Shaping a minibinder for a bacterial core-binding domain

An arginine sits near the start of the target's chain, its long, positively charged side chain bordering a helical surface of leucines and small polar residues. The target is a bacterial core-binding (CB) domain-containing protein, and the design is a 69-residue minibinder. All structures and binding effects here are predictions from computer-generated interfaces, not measurements.

Target sequence: MTHLRQRMSEDMQVRNFALNTQLSYLQQVSLFARHFGKSPDLLGREDIRTYQVYLANEKKLSPGSIHTAIAALRFLYNVTLERDWAPEEVLPLPKKPQRLPIVLSPEEVGVGSG

Starting binder: QSKDADEWMGGRWLKESARRIVGKAAEGDPELQELLRQLRQARPEDYDKVTEITRKIIERLRRNEEASQ

At the outset, the binder's first helix pairs E7 with target R5 and lays W8 against target L4, V29, S30, A33 and P40. Helices 2 and 4 meet over target L23 and Q27. Each variant is built from the best design so far, the parent sequence. Residues belong to the binder unless marked as the target's.

1. Does the variant with S to L at position 17, E to T at position 59 and R to Q at position 62 bind less or more avidly than the parent sequence? Much less avidly, by prediction. On helix 2, L17 leans on target R5 and L26, which serine only grazes, but L14 and A18 lose their contacts with target Q27 and L23. The added bulk may displace them. Q62 gains a hydrogen bond to target N20, and position 59 stays off the interface.

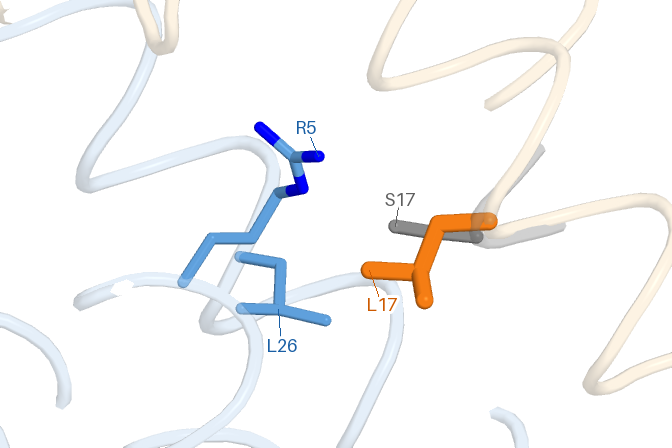
S to L at position 17 beside target R5 and L26, with the old side chain gray, the new one orange and target residues blue. These views use one predicted model apiece and draw its polar contacts as dashes; the text follows the consensus of the predictions, so the two can differ.

2. Do I to T at position 58 and E to D at position 59 push affinity up or down? Predicted affinity goes sharply down. On helix 4, I58 covers target N20, L23 and S24, while the smaller, polar threonine reaches only the asparagine. Position 59 has no lasting contact, so lost hydrophobic packing is the likelier cause.

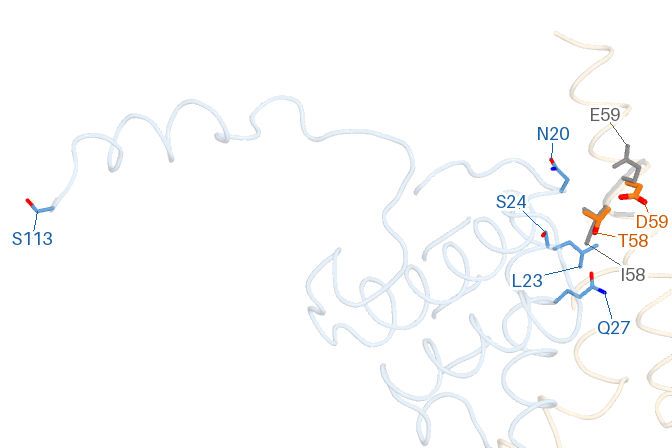
I to T at position 58 and E to D at position 59, with target N20, L23 and S24.

3. What happens when the binder carries Q to V at position 1, S to F at position 17 and Y to E at position 47? Modelled binding deteriorates. On helix 4, E47 forms a salt bridge with target R34 but gives up tyrosine's contacts with target S30 and L31. F17 reaches target S9, L23 and L26, while I21 loses target L23. Either mutation could be responsible; position 1 stays clear of the target.

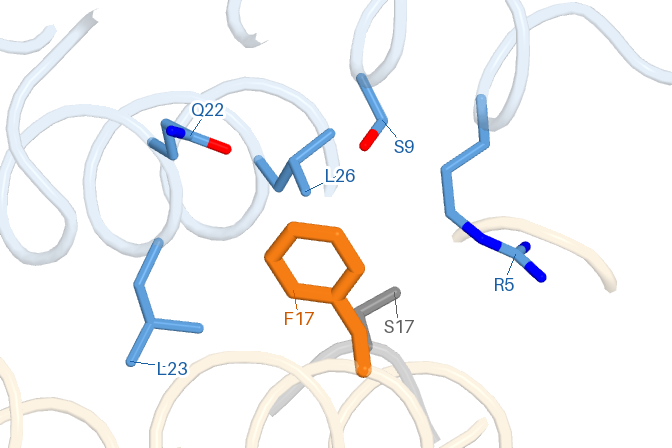
S to F at position 17, with target S9, L23 and L26.

4. Do I to W at position 21 and E to D at position 59 leave binding intact? No, they are predicted to impair it. On helix 2, W21 keeps isoleucine's partners, target L19, Q22 and L23, and adds target S9 and L26. Yet L14 and A18 lose their contacts, suggesting that the large ring unseats the helix. D59 finds no partner.

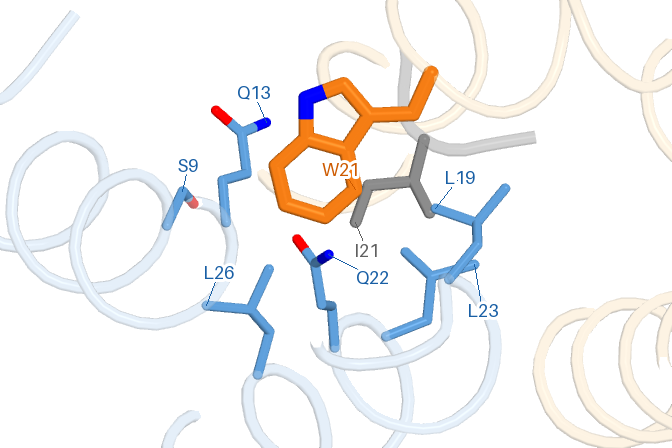
I to W at position 21, with target S9, L19, Q22, L23 and L26.

5. Can the variant with D to E at position 4, L to E at position 14 and L to A at position 61 match the parent sequence? No, its predicted binding falls far short. No reliable bound structure emerges, so the new contacts are unknown. Previously, L14 rests on target Q27 and L61 on target L19 and N20. Losing both leucines plausibly matters more than lengthening the peripheral D4.

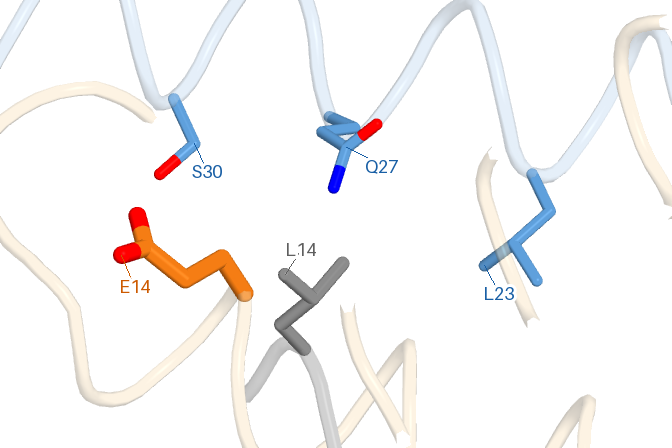
L to E at position 14, overlaid on the parent's pose, with target L23, Q27 and S30.

6. With I to L at position 21 and R to K at position 63, does the binder hold on less or more avidly? About equally, in the model. L21 keeps target Q22 and L23 while letting go of target L19, so a similarly sized hydrophobic residue seems acceptable. Position 63 lies outside the interface, and the parent sequence stays.

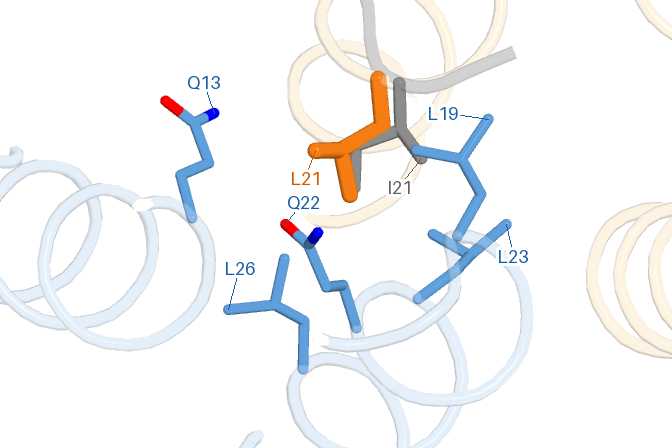
I to L at position 21, with target L19, Q22 and L23.

7. Which way do D to F at position 4 and T to H at position 51 move affinity? Neither way, the prediction suggests. H51 keeps a backbone hydrogen bond to target Q27, packs against target Q27 and L31, and hydrogen-bonds to target S30, all without evident benefit. F4, like the aspartate, only skims the surface. Neither mutation is kept.

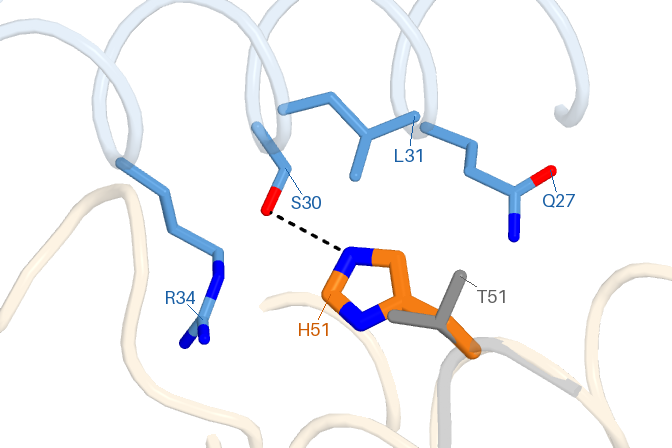
T to H at position 51, with target Q27, S30 and L31.

8. What becomes of binding with R to Q at position 20 and Y to F at position 47? It is predicted to improve. On helix 2, R20 holds a positive charge near target R5, whereas neutral glutamine hydrogen-bonds to it. F47 stays against target R34 but loses target L31 and the hydrogen bond to target S30. Relief of repulsion is the likelier explanation, though neither mutation is tested alone. Both enter the parent sequence.

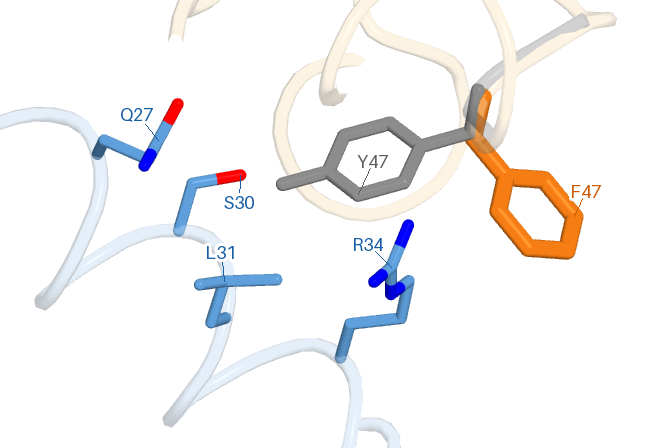
Y to F at position 47, with target S30, L31 and R34.

9. Does binding survive K to A at position 3, E to Q at position 7 and L to R at position 14? No, computed binding suffers badly, and the binder cannot be placed with confidence. Glutamine cannot reproduce E7's salt bridge with target R5, and arginine puts a charge where L14 nestles against target Q27 and S30. K3 hardly meets the target. The echo of variant 5 casts suspicion on charging position 14.

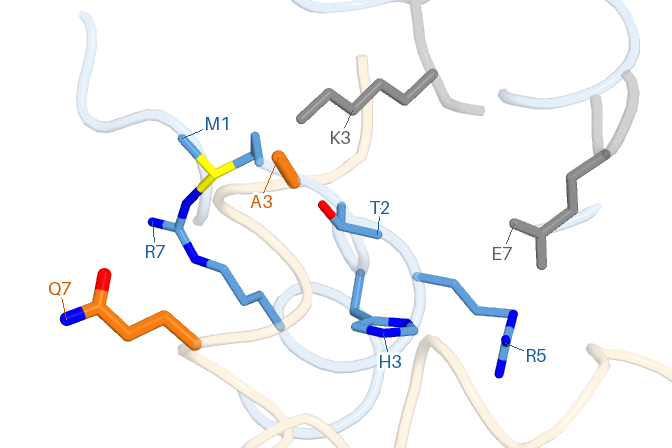
E to Q at position 7 and K to A at position 3, overlaid on the parent's pose, with target T2 and R5.

10. Is the variant with D to E at position 4, W to G at position 13 and E to H at position 65 at least as good as the parent sequence? Yes, its predicted binding is better. The longer E4 hydrogen-bonds to target T2 and the backbone of target H3 and L4, at a helix start, where negative charge is generally welcome. Glycine surrenders W13's broad packing but makes a backbone hydrogen bond to target R5, which W8 now touches too. H65 settles on target A18, and Q20 loses its hydrogen bond. The credit cannot be divided, and all three mutations carry forward.

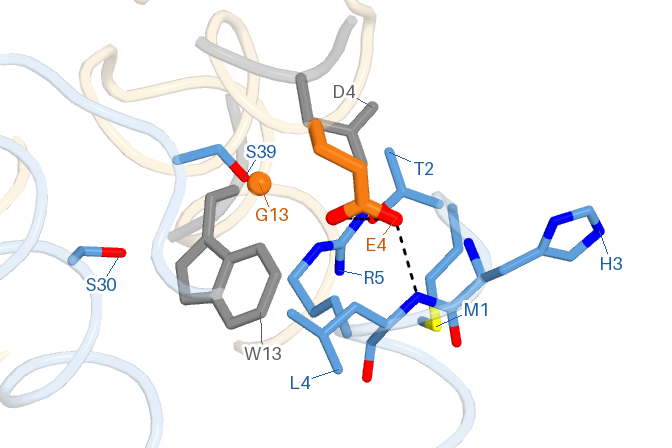
W to G at position 13 and D to E at position 4, with target T2, H3, L4 and R5.

11. Do S to F at position 17, Q to I at position 20 and F to D at position 47 make binding less or more avid? Far less avid, in the prediction. F17 replaces serine's hydrogen bond to target R5 with packing, and I20 makes no lasting contact. D47 gains a salt bridge with target R34 but abandons target S30 and L31, which F47 covers in this parent. As in variant 3, bulk at 17 and acid at 47 are both suspects.

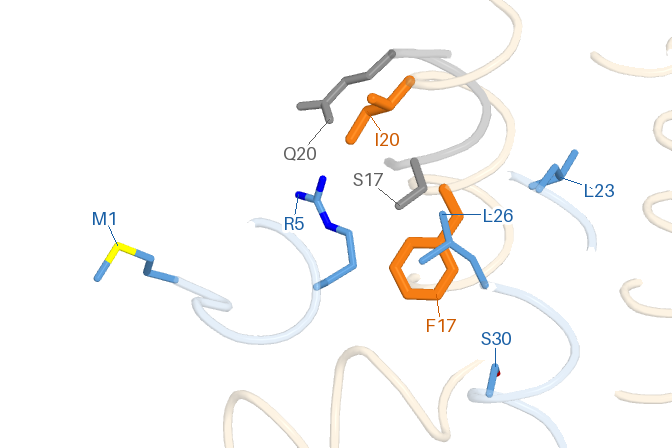
S to F at position 17 and Q to I at position 20, with target M1, R5 and L26.

12. Does affinity rise or fall with G to E at position 13 and F to Q at position 47? Computed affinity falls steeply. E13 touches target R5 without glycine's backbone hydrogen bond, and E16 loses target M1. Q47 hydrogen-bonds to target R34 but leaves target S30 and L31. Polar bonding seems a poor substitute for the ring, though crowding at 13 may contribute.

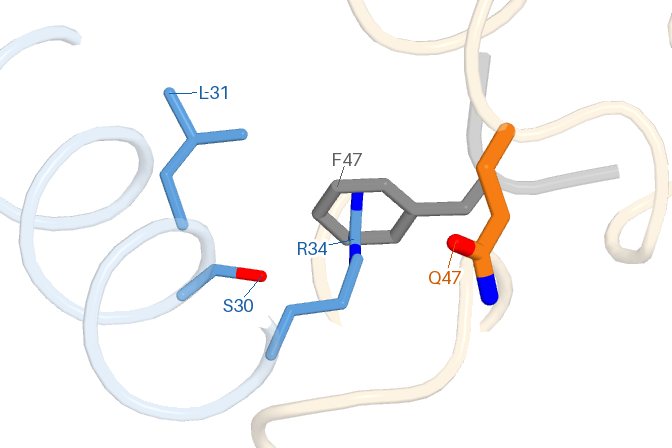
F to Q at position 47, with target S30, L31 and R34.

13. How does binding respond to K to L at position 3 and E to W at position 7? It is expected to stay level. W7 lies against target R5, giving up the salt bridge and the hydrogen bonds to target T2, while L3 has no steady partner. Aromatic rings pair well with arginine, which may compensate. The parent sequence is unchanged.

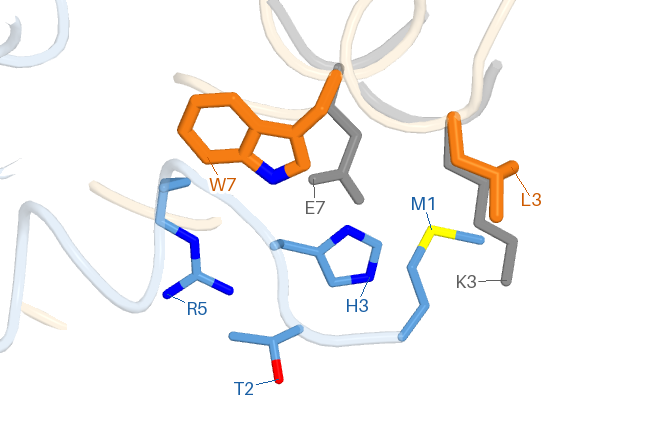
E to W at position 7 and K to L at position 3, with target T2 and R5.

14. Do A to I at position 18 and H to M at position 65 preserve binding? No, modelled binding weakens. Position 18 still meets target L23, and position 65 still meets target A18, so direct contacts explain little. Elsewhere, E4 and E16 lose hydrogen bonds to the target's backbone and L14 slips off target S30, hinting at a shifted fit.

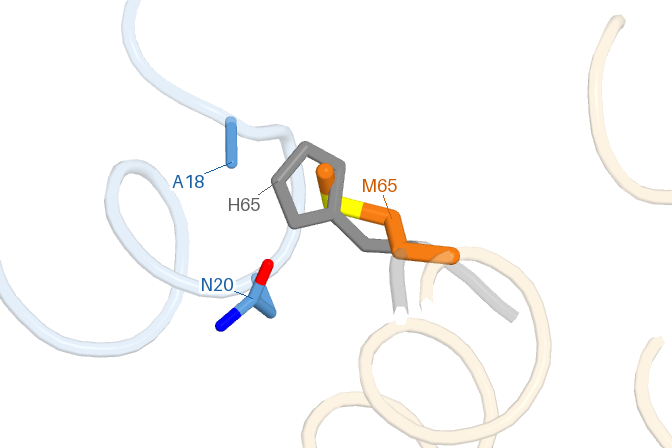
H to M at position 65, with target A18 and N20.

15. Does the variant with M to L at position 9 and H to R at position 65 measure up to the parent sequence? No, it is predicted to fall far short, with no dependable binding arrangement. In the parent, M9 on helix 1 spans target A33, R34, G37 and K38, while H65 on helix 4 touches target A18. Disturbing either patch could be responsible.

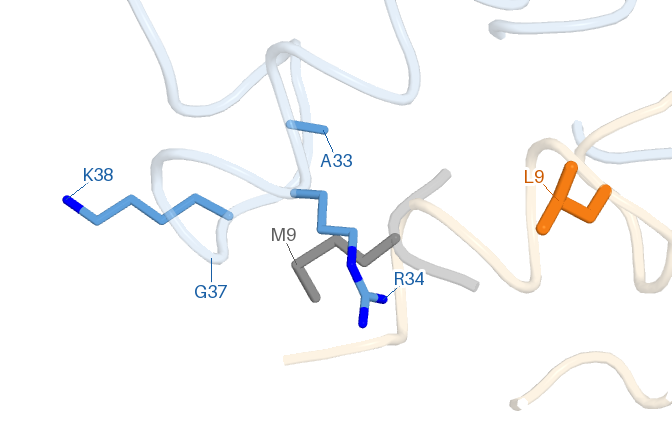
M to L at position 9, overlaid on the parent's pose, with target A33, R34, G37 and K38.

16. Is binding less or more avid with E to M at position 7, M to L at position 9 and S to A at position 68? About equally avid, by computation. L9 retains most of methionine's contacts, which points to R65 as the likelier problem in variant 15. M7 loses the salt bridge but makes a backbone hydrogen bond to target R5, and position 68 stays unengaged. None is carried forward.

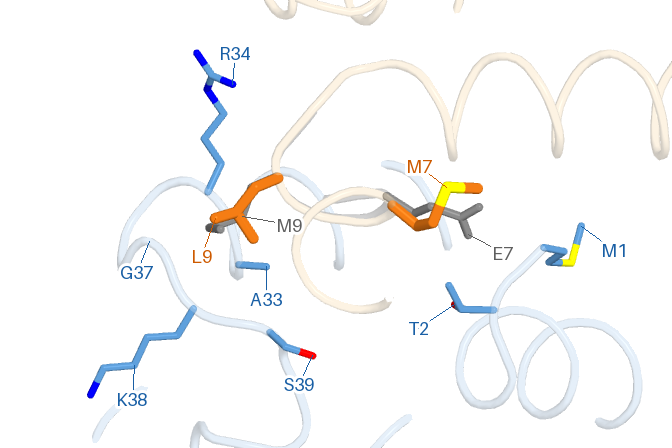
M to L at position 9 and E to M at position 7, with target T2, A33, G37 and K38.

17. Do E to D at position 16, A to G at position 25 and R to K at position 55 raise or lower affinity? Neither, in the model. On helix 2, the shorter D16 loses E16's salt bridge with target R5 and hydrogen bond to target M1, so these appear dispensable. Positions 25 and 55 still just brush target L19 and Q27. The parent sequence stands.

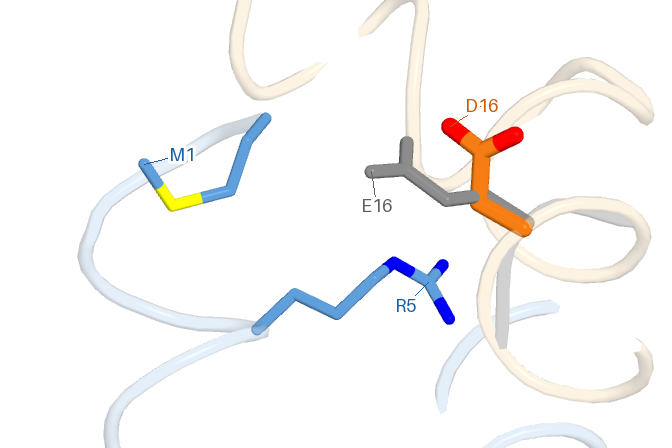
E to D at position 16, with target M1 and R5.

18. What happens with E to W at position 16, A to L at position 18 and L to Q at position 61? Predicted binding deteriorates severely, and the complex is too uncertain to read. Leucine may crowd the spot where A18 meets target L23, glutamine offers target L19 less hydrophobic surface, and tryptophan adds bulk beside target R5. Any of these could contribute.

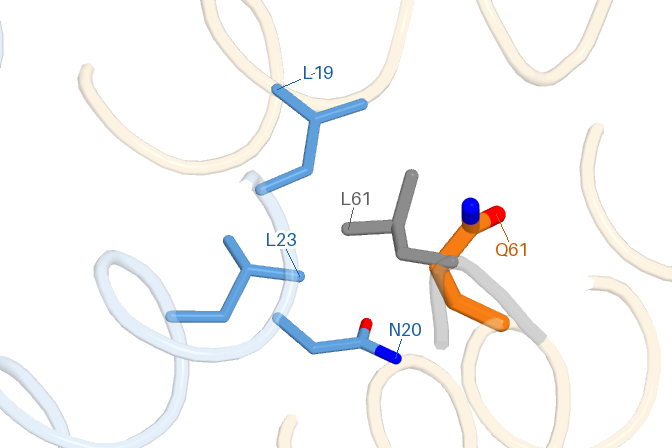
L to Q at position 61, with target L19, N20 and L23.

19. Do E to I at position 7, I to L at position 57 and R to L at position 62 leave binding intact? No, they are predicted to impair it greatly, and no trustworthy complex emerges. Position 7 accepts other hydrophobic residues, so suspicion leans toward helix 4, where I57 meets target L23 and R62 meets target N20. Isoleucine's branched shape at 7 could also matter.

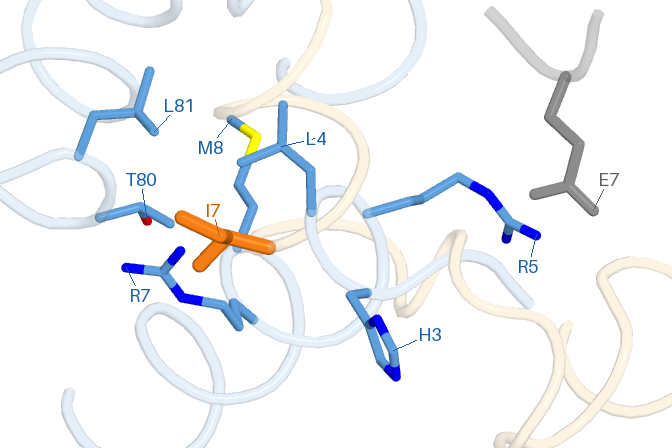
E to I at position 7, overlaid on the parent's pose, with target H3, L4 and R5.

The best design is variant 10, with predicted binding far better than the start. It carries D to E at position 4, W to G at position 13, R to Q at position 20, Y to F at position 47 and E to H at position 65.

Final binder: QSKEADEWMGGRGLKESARQIVGKAAEGDPELQELLRQLRQARPEDFDKVTEITRKIIERLRRNHEASQ

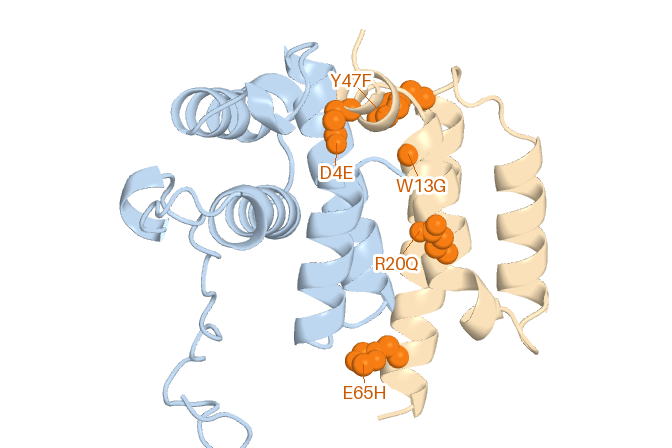
The final complex, with the target pale blue, the binder pale orange and side chains that differ from the start as orange spheres.

What does this target want? Mutations always arrive in groups here, so each preference is an inference. Around target R5 and the start of its helix, the predictions favor glutamate at 4, glycine at 13, small serine at 17 and neutral glutamine over arginine at 20. The salt bridges from E7 and E16 each appear replaceable.

Along the target's helical face, they favor hydrophobic packing: W8 against target L4, L26 and V29, methionine or leucine at 9, L14 against target Q27, and an aromatic ring at 47 beside target L31 and R34. Around target L19, N20 and L23, they favor small A18, isoleucine or leucine at 21, and the aliphatic I57, I58 and L61, with H65 against target A18.

The predictions argue against charge at 14, extra bulk at 17, 18 or 21, acids or glutamine at 47, smaller or polar residues at 58 and 61, and arginine at 65. Above all, they favor side chains sized to let their neighbors keep their own contacts.